Engineer: An arginine projects from a helix at this site, close to leucines and acidic side chains. The target is the copper homeostasis protein CutC homolog from Bacillaceae: MIECIVQHAADAKEAEKLGVTRLELVSAIELGGLTPSYGTVHHVMNSVEIPVQVMIRPHPYGFMYRAEDKLAMKKDISLLYEMGYKRIVIGALTEHKTIDTVFLDDLCSQFPDLDVTFHRAFDDTRNQIEAYRTLVPYRKNIKRILTSGGAADCTGGKDMLHELVQLQNALQGPNILPGSGLGAENIAFLHEVIQAKEYHFGSGVRYNQSFEEGMDQGKIARIRKALSK

The starting design is an 86-residue minibinder: SRVVSAEEADEFLRRFQEKRAELRAAGSTLSNFDIFADAAVEVAFTDPRFSQRALIRLLVLFVAFAKRNGGRYDESSDGDFQAFLN

Structure prediction before any mutation:
Amino acid sequence: MIECIVQHAADAKEAEKLGVTRLELVSAIELGGLTPSYGTVHHVMNSVEIPVQVMIRPHPYGFMYRAEDKLAMKKDISLLYEMGYKRIVIGALTEHKTIDTVFLDDLCSQFPDLDVTFHRAFDDTRNQIEAYRTLVPYRKNIKRILTSGGAADCTGGKDMLHELVQLQNALQGPNILPGSGLGAENIAFLHEVIQAKEYHFGSGVRYNQSFEEGMDQGKIARIRKALSK
Amino acid sequence: SRVVSAEEADEFLRRFQEKRAELRAAGSTLSNFDIFADAAVEVAFTDPRFSQRALIRLLVLFVAFAKRNGGRYDESSDGDFQAFLN
Repeated sequence: MIECIVQHAADAKEAEKLGVTRLELVSAIELGGLTPSYGTVHHVMNSVEIPVQVMIRPHPYGFMYRAEDKLAMKKDISLLYEMGYKRIVIGALTEHKTIDTVFLDDLCSQFPDLDVTFHRAFDDTRNQIEAYRTLVPYRKNIKRILTSGGAADCTGGKDMLHELVQLQNALQGPNILPGSGLGAENIAFLHEVIQAKEYHFGSGVRYNQSFEEGMDQGKIARIRKALSK
Repeated sequence: SRVVSAEEADEFLRRFQEKRAELRAAGSTLSNFDIFADAAVEVAFTDPRFSQRALIRLLVLFVAFAKRNGGRYDESSDGDFQAFLN
């Protein structure tokens, strides 16, 4: 499973054509990815057949959300849900850097069949063992956790990512989705170590490793080859 | 090479047993797995002798041991678990 970050329908179509298997749709990638506009979501949804996870992140100023933030996030989810679209990316922490279970309970109660990626807020938790265990009961909705193993990138986090995959298997919890710093040059080696089922790619699939550039067919072909075995 | 040394495993098991005794004396009904996992979280914050990788590996091994024994772990299992770790 290869997931790529896209910001619009043109990139979404190109990624699908090149054999990418799931998309993460964001706006403002220079700020780490924010909730895309309704118009962008609608256009992308009508442009591809592969699964699309839509970012629900109202601002870039941390993952502790105030009541007004949570209200905005819930309205964004509600609009998608009314369209029949149930695949999101979200992450929320308490002031103590623990998983915001009150908010997750509220979301899962109101939108019981969401398919959720819990994003890299996981790497900002005070303890990833604690955070993973906290997310296990949510596995009906939280299908995967986007993580670099608590490191700056997957190269630095590779051994922790391997252990998290082992913990996933032991607890039968959400899938580990390695992301940050993955590309054609390192995926074969990192996959040997990590052995995750799914991998997340940002600028590493693009020309010049830039979101201002298009998808690089050669890089995606190498990634697909490395992961097919 | 082993992610967890025999010395790390023995010391962690001692910490787990100590925490369990304290919790049971206070009336806790937490399962042995929950106490083991809580001990791993506590140790990750407080004891530089243990890496997070080692603590995750110990959790994985606890689950593997329990599965091997019909999904059960009680206070009499500590010796067999210690042997399993070695």

How do they meet?

Analyst: Residues numbered above 86 are the target's; the rest named here are the binder's. Binder helix 2 pairs Asp34 and Asp38 with that arginine, Arg133, while helix 3 lies across Ile129, Met160, Glu163 and Leu167. All structures and outcomes here are computed predictions, not assay measurements.

Engineer: What happens with p.Val41Arg, p.Phe45Trp and p.Arg53Asn?

Analyst: Val41 touches Glu130, Phe45 rests against Arg126 and Asn127, and Arg53 forms a salt bridge with Asp159. Predicted binding is far weaker, with no reliable placement. Crowding or the lost charge could be responsible.

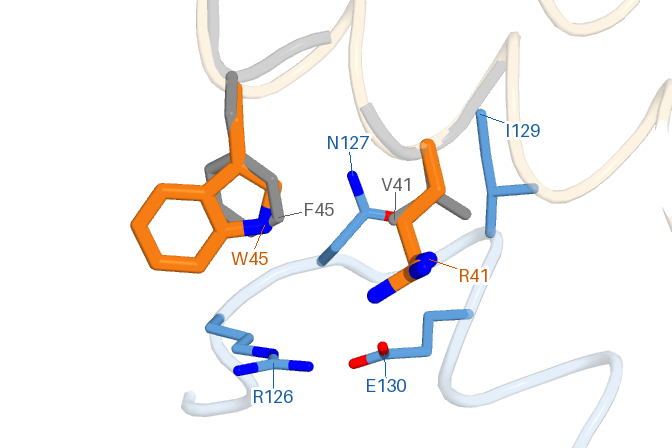
Substitutions p.Val41Arg and p.Phe45Trp overlaid on the earlier pose near Arg126, Asn127 and Glu130, with old side chains gray, new ones orange and target residues blue. Only one of the repeated predictions is pictured each time, with dashes for its possible hydrogen bonds; the text follows the consensus of the predictions, so the two can differ.

Engineer: And p.Asp34Glu with p.Gln52Arg?

Analyst: Asp34 pairs with Arg133; Gln52 meets Ile129 and Met160. This variant has much weaker predicted binding, and its pose is too uncertain to show why.

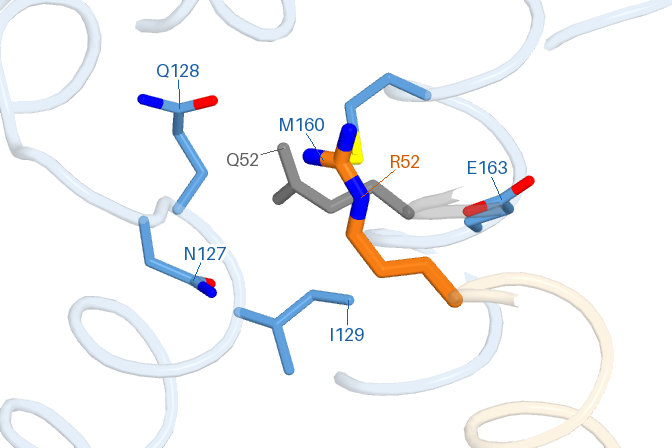
Substitution p.Gln52Arg near Ile129 and Met160.

Engineer: What about p.Ala64Glu?

Analyst: Ala64, on helix 3, has no stable target contact. Predicted binding is stronger, making this the running best. Glu64 has none either, so contacts don't explain the gain.

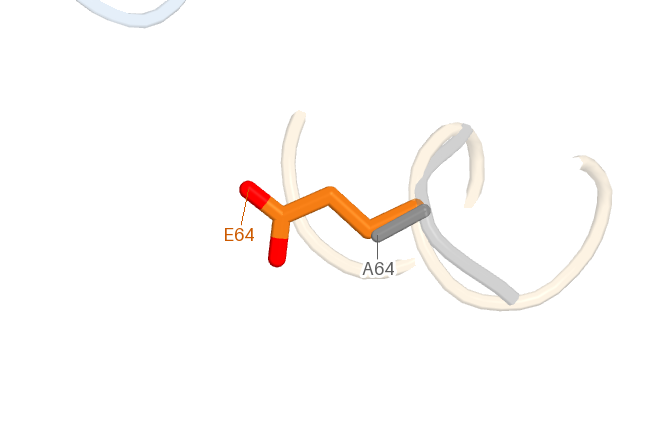
Substitution p.Ala64Glu, with no target residue close enough to draw.

Engineer: Suppose we add p.Phe33His, p.Leu55Ile and p.Ile56Met.

Analyst: Phe33 touches Leu171, Leu55 grazes Ile129, and Ile56 nestles among Ile129, Met160, Glu163, Leu164 and Leu167. Predicted binding becomes far weaker, without a dependable pose. The hydrophobic fit may be disrupted, though no single substitution can be blamed.

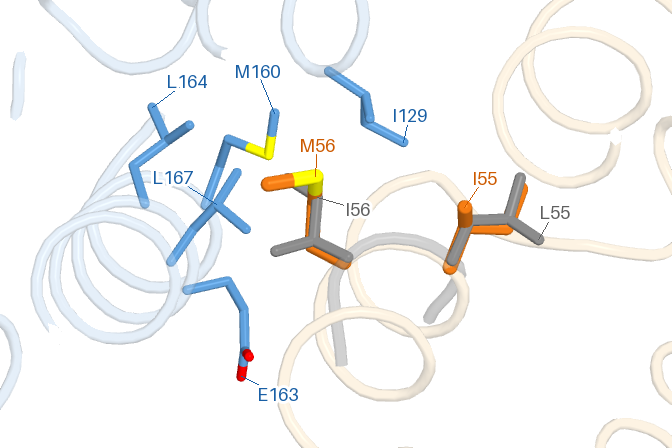
Substitutions p.Ile56Met and p.Leu55Ile overlaid on the earlier pose near Ile129, Met160 and Leu167.

Engineer: How does p.Val3Tyr fare?

Analyst: Val3, in a loop, just brushes Glu163. Binding is predicted to be weaker. Tyrosine gains no contact, and Ile56 loses Leu164, suggesting that the ring disturbs nearby packing.

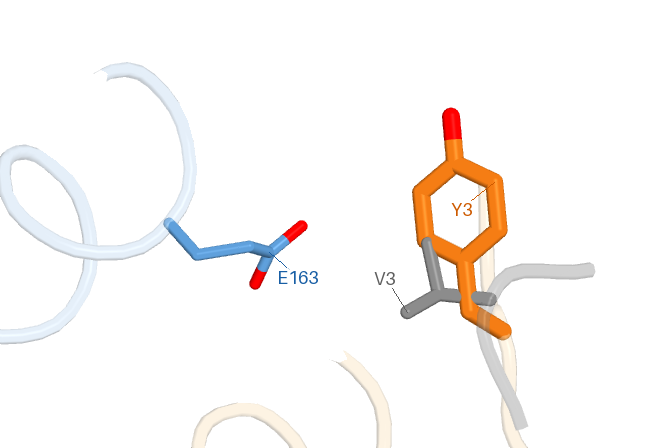
Substitution p.Val3Tyr near Glu163.

Engineer: And p.Asp38Leu with p.Arg53Met?

Analyst: Asp38 pairs with Arg133, and Arg53 with Asp159. Predicted binding is much weaker, and no trustworthy pose emerges. Neither replacement can form a salt bridge, a plausible cause.

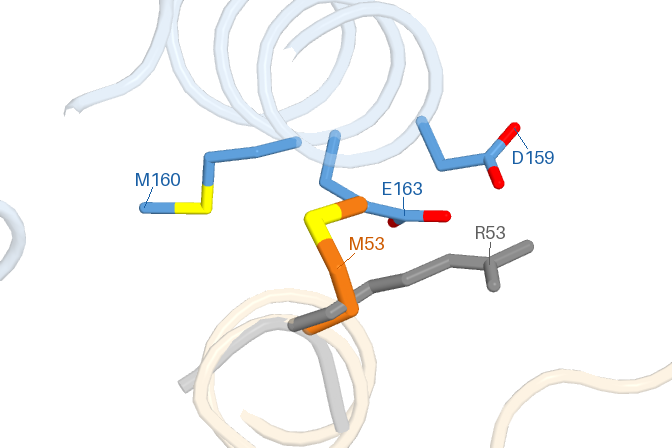
Substitution p.Arg53Met overlaid on the earlier pose near Asp159, Met160 and Glu163.

Engineer: What of p.Asp34Glu, p.Asp38Glu and p.Leu59Tyr?

Analyst: Both aspartates hold Arg133, while Leu59 lies against Leu167. The result is far weaker predicted binding. Tyr59 reaches Leu167 and Leu171, but neither glutamate keeps its salt bridge, and Phe33, Gln52 and Ile56 lose contacts. Preserving charge seems insufficient: the longer acids or the bulky ring may spoil the fit.

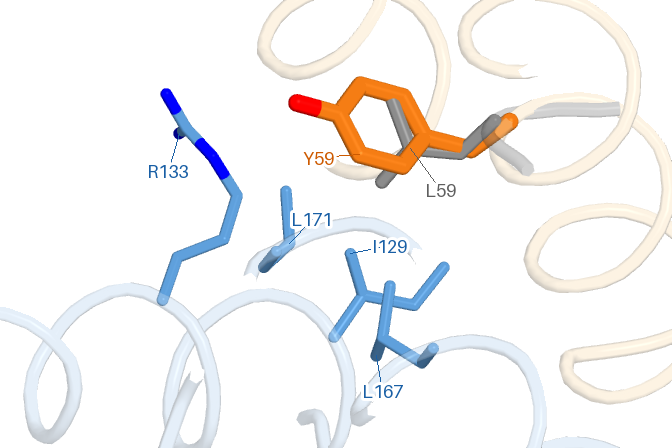
Substitution p.Leu59Tyr near Leu167 and Leu171.

Engineer: What does p.Arg57Asn do?

Analyst: Arg57, on helix 3, forms a salt bridge with Glu163. Predicted binding is weaker. Asparagine hardly reaches Glu163, probably being too short, and offers no charge. Gln52 also loses its hydrogen bond to the Ile129 backbone.

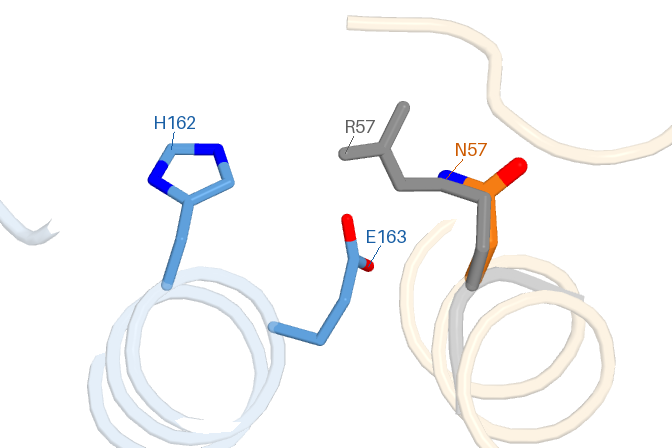
Substitution p.Arg57Asn near His162 and Glu163.

Engineer: And p.Phe45Met?

Analyst: Phe45, on helix 2, leans on the target's loop at Arg126 and Asn127. Predicted binding is stronger, so Met45 joins Glu64 in the running best. It keeps both contacts, although Val41 loses Asn127. A flexible chain may follow this loop better than a ring.

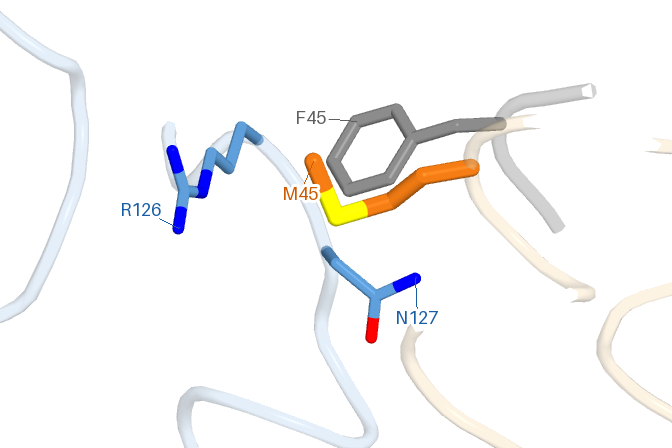
Substitution p.Phe45Met near Arg126 and Asn127.

Engineer: How about p.Ala37Gly?

Analyst: Ala37, on helix 2, touches Arg133. Predicted binding is essentially unchanged, so alanine stays. The glycine backbone hydrogen-bonds to Arg133 while Asp34 loses its salt bridge, perhaps an even trade.

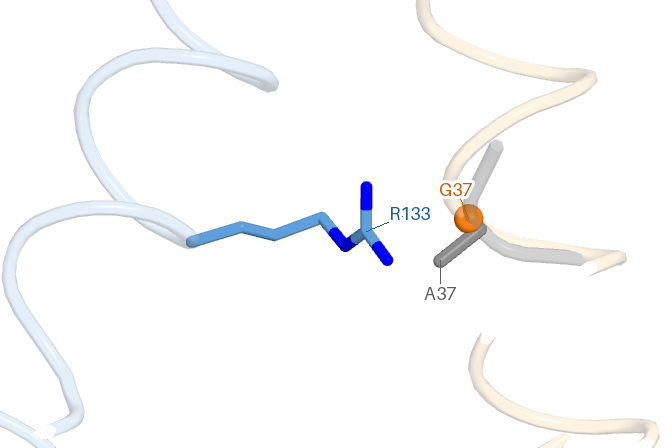
Substitution p.Ala37Gly near Arg133.

Engineer: What follows from p.Val41Thr with p.Leu55Ala?

Analyst: Val41 sits against Ile129 and Glu130; Leu55 skims Ile129. Predicted binding comes out weaker. Thr41 and the Ala37 backbone hydrogen-bond to Arg133, but position 41 loses Ile129, and the Asp34 and Arg57 salt bridges disappear. Those losses probably outweigh the new bonds.

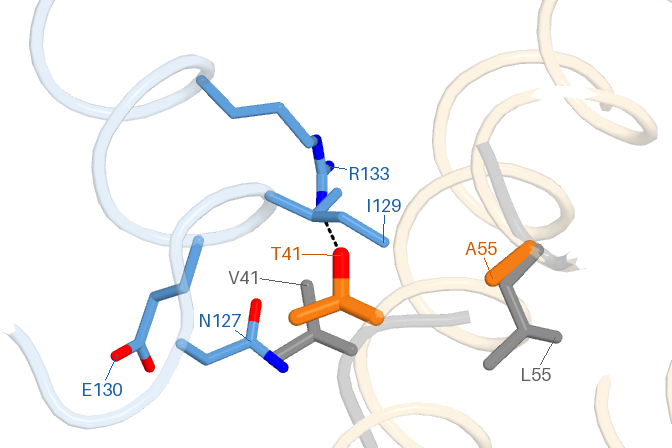
Substitutions p.Val41Thr and p.Leu55Ala near Ile129, Glu130 and Arg133.

Engineer: And p.Val41His with p.Arg53His?

Analyst: Val41 meets Ile129 and Glu130, while Arg53 lies along Asp159, Met160 and Glu163. Binding is predicted to be far weaker, with no credible placement. Histidine may reproduce neither valine's compactness nor arginine's reach.

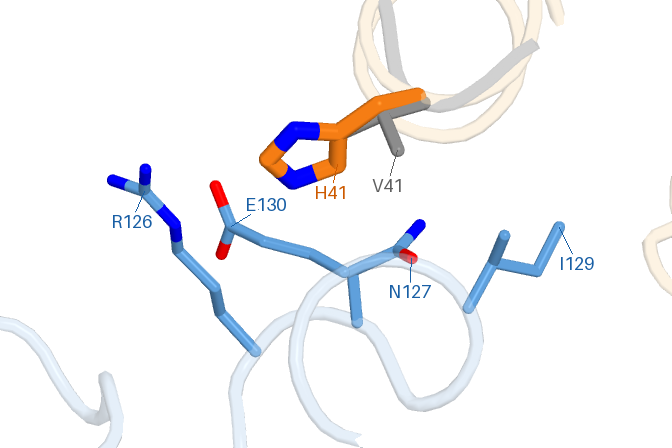
Substitution p.Val41His overlaid on the earlier pose near Ile129 and Glu130.

Engineer: What about p.Val43Ala?

Analyst: Val43, on helix 2, lacks any consistent target contact. Predicted binding holds about level, and the running best stands. Ala43 also stays clear, and a new hydrogen bond from the Val41 backbone to Asn127 brings no evident benefit.

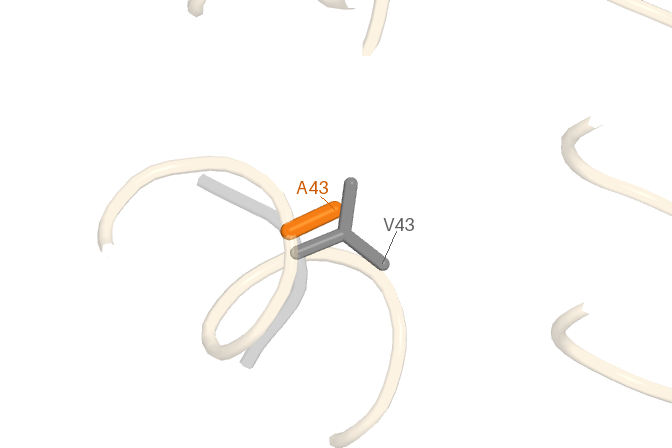
Substitution p.Val43Ala, with no target residue close enough to draw.

Engineer: How do p.Phe33Glu and p.Arg68Ala fare?

Analyst: Phe33, on helix 2, touches Leu171; Arg68, on helix 3, has no lasting target contact. Predicted binding is stronger, and both are kept. Glu33 forms a salt bridge with Arg133, Lys67 hydrogen-bonds to the Ala170 backbone, and Ala68 remains unengaged. The new polar contacts may help, but neither substitution is tested alone.

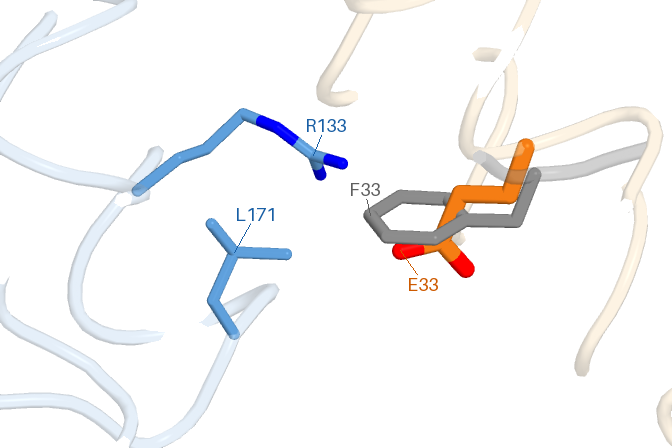
Substitution p.Phe33Glu near Arg133 and Leu171.

Engineer: And p.Val41Thr by itself?

Analyst: Val41 now touches Asn127, Ile129 and Glu130. Threonine gives weaker predicted binding. Of those contacts it loses Ile129, as before, suggesting that a hydroxyl is a poor replacement for a methyl beside this nonpolar residue.

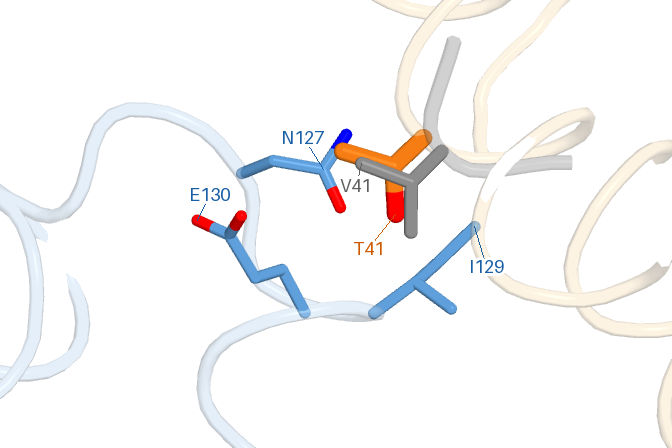
Substitution p.Val41Thr near Asn127, Ile129 and Glu130.

Engineer: What happens with p.Val3Leu, p.Gln17Lys and p.Ala37Gly?

Analyst: Val3 grazes Glu163, Gln17 on helix 1 has no stable target contact, and Ala37 touches Arg133. Together the substitutions give stronger predicted binding and enter the running best. Leu3 settles against Glu163, while Lys17 stays off the interface. The Gly37 and Asp34 backbones hydrogen-bond to Arg133, replacing Asp34's salt bridge. Glycine alone is neutral in an earlier background, so the gain may depend on its companions.

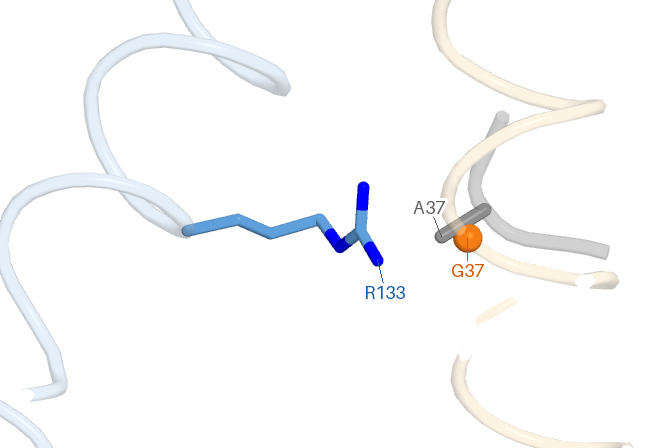
Substitution p.Ala37Gly beside Arg133.

Engineer: And p.Leu3Val, p.Gly37Ala and p.Val41Ile?

Analyst: Leu3 touches Glu163, Gly37 bonds to Arg133, and Val41 meets Ile129 and Glu130. Predicted binding turns weaker. Val3 scarcely reaches Glu163, and both backbone bonds to Arg133 vanish, although Asp34's salt bridge returns. Ile41 keeps valine's contacts, so the reversions may be responsible, but its extra bulk cannot be excluded.

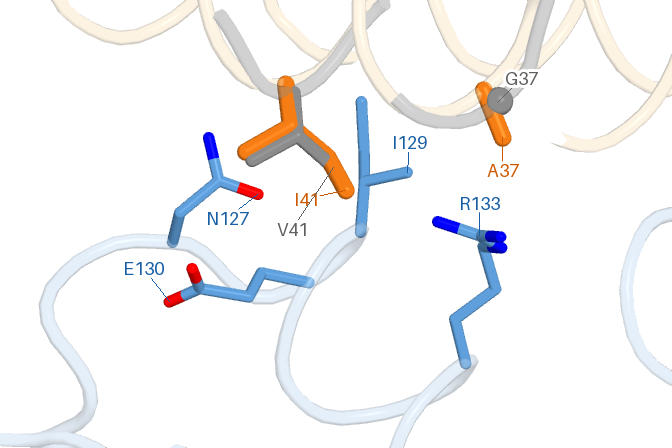
Substitutions p.Val41Ile and p.Gly37Ala near Ile129, Glu130 and Arg133.

Engineer: Which design is best overall?

Analyst: The one carrying p.Val3Leu, p.Gln17Lys, p.Phe33Glu, p.Ala37Gly, p.Phe45Met, p.Ala64Glu and p.Arg68Ala. Its interface is confidently modelled, and its predicted binding is far stronger than the starting design's. Its sequence is: SRLVSAEEADEFLRRFKEKRAELRAAGSTLSNEDIFGDAAVEVAMTDPRFSQRALIRLLVLFVEFAKANGGRYDESSDGDFQAFLN

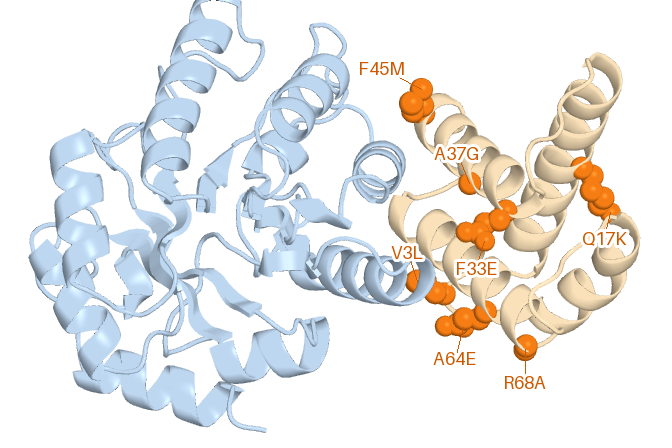
The whole final complex, target pale blue and binder pale orange, with side chains that differ from the start as orange spheres.

Engineer: What does this target want from a binder?

Analyst: The predictions favor surrounding target Arg133 with a short acid at binder position 38 and backbone hydrogen bonds from Asp34 and Gly37. Glu33 belongs to the best design, though its salt bridge is not among the final contacts. Further along helix 2, they favor compact, nonpolar Val41 against Ile129 and Glu130, and flexible Met45 against the target's loop.

On helix 3, Ile56, Leu59, Val60 and Val63 supply aliphatic packing over the patch formed by Ile129, Met160, Leu167 and Ala170. Long, positive Arg53 and Arg57 face the acidic Asp159 and Glu163 region, with the loop's Leu3 alongside, while Gln52 and Lys67 hydrogen-bond to the target's backbone.

The predictions disfavor threonine at 41, tyrosine at 3 and asparagine at 57. Bulky residues at 41, longer acids at 34 and 38, and replacing Arg53 or Ile56 also look risky, though that evidence comes only from combined substitutions.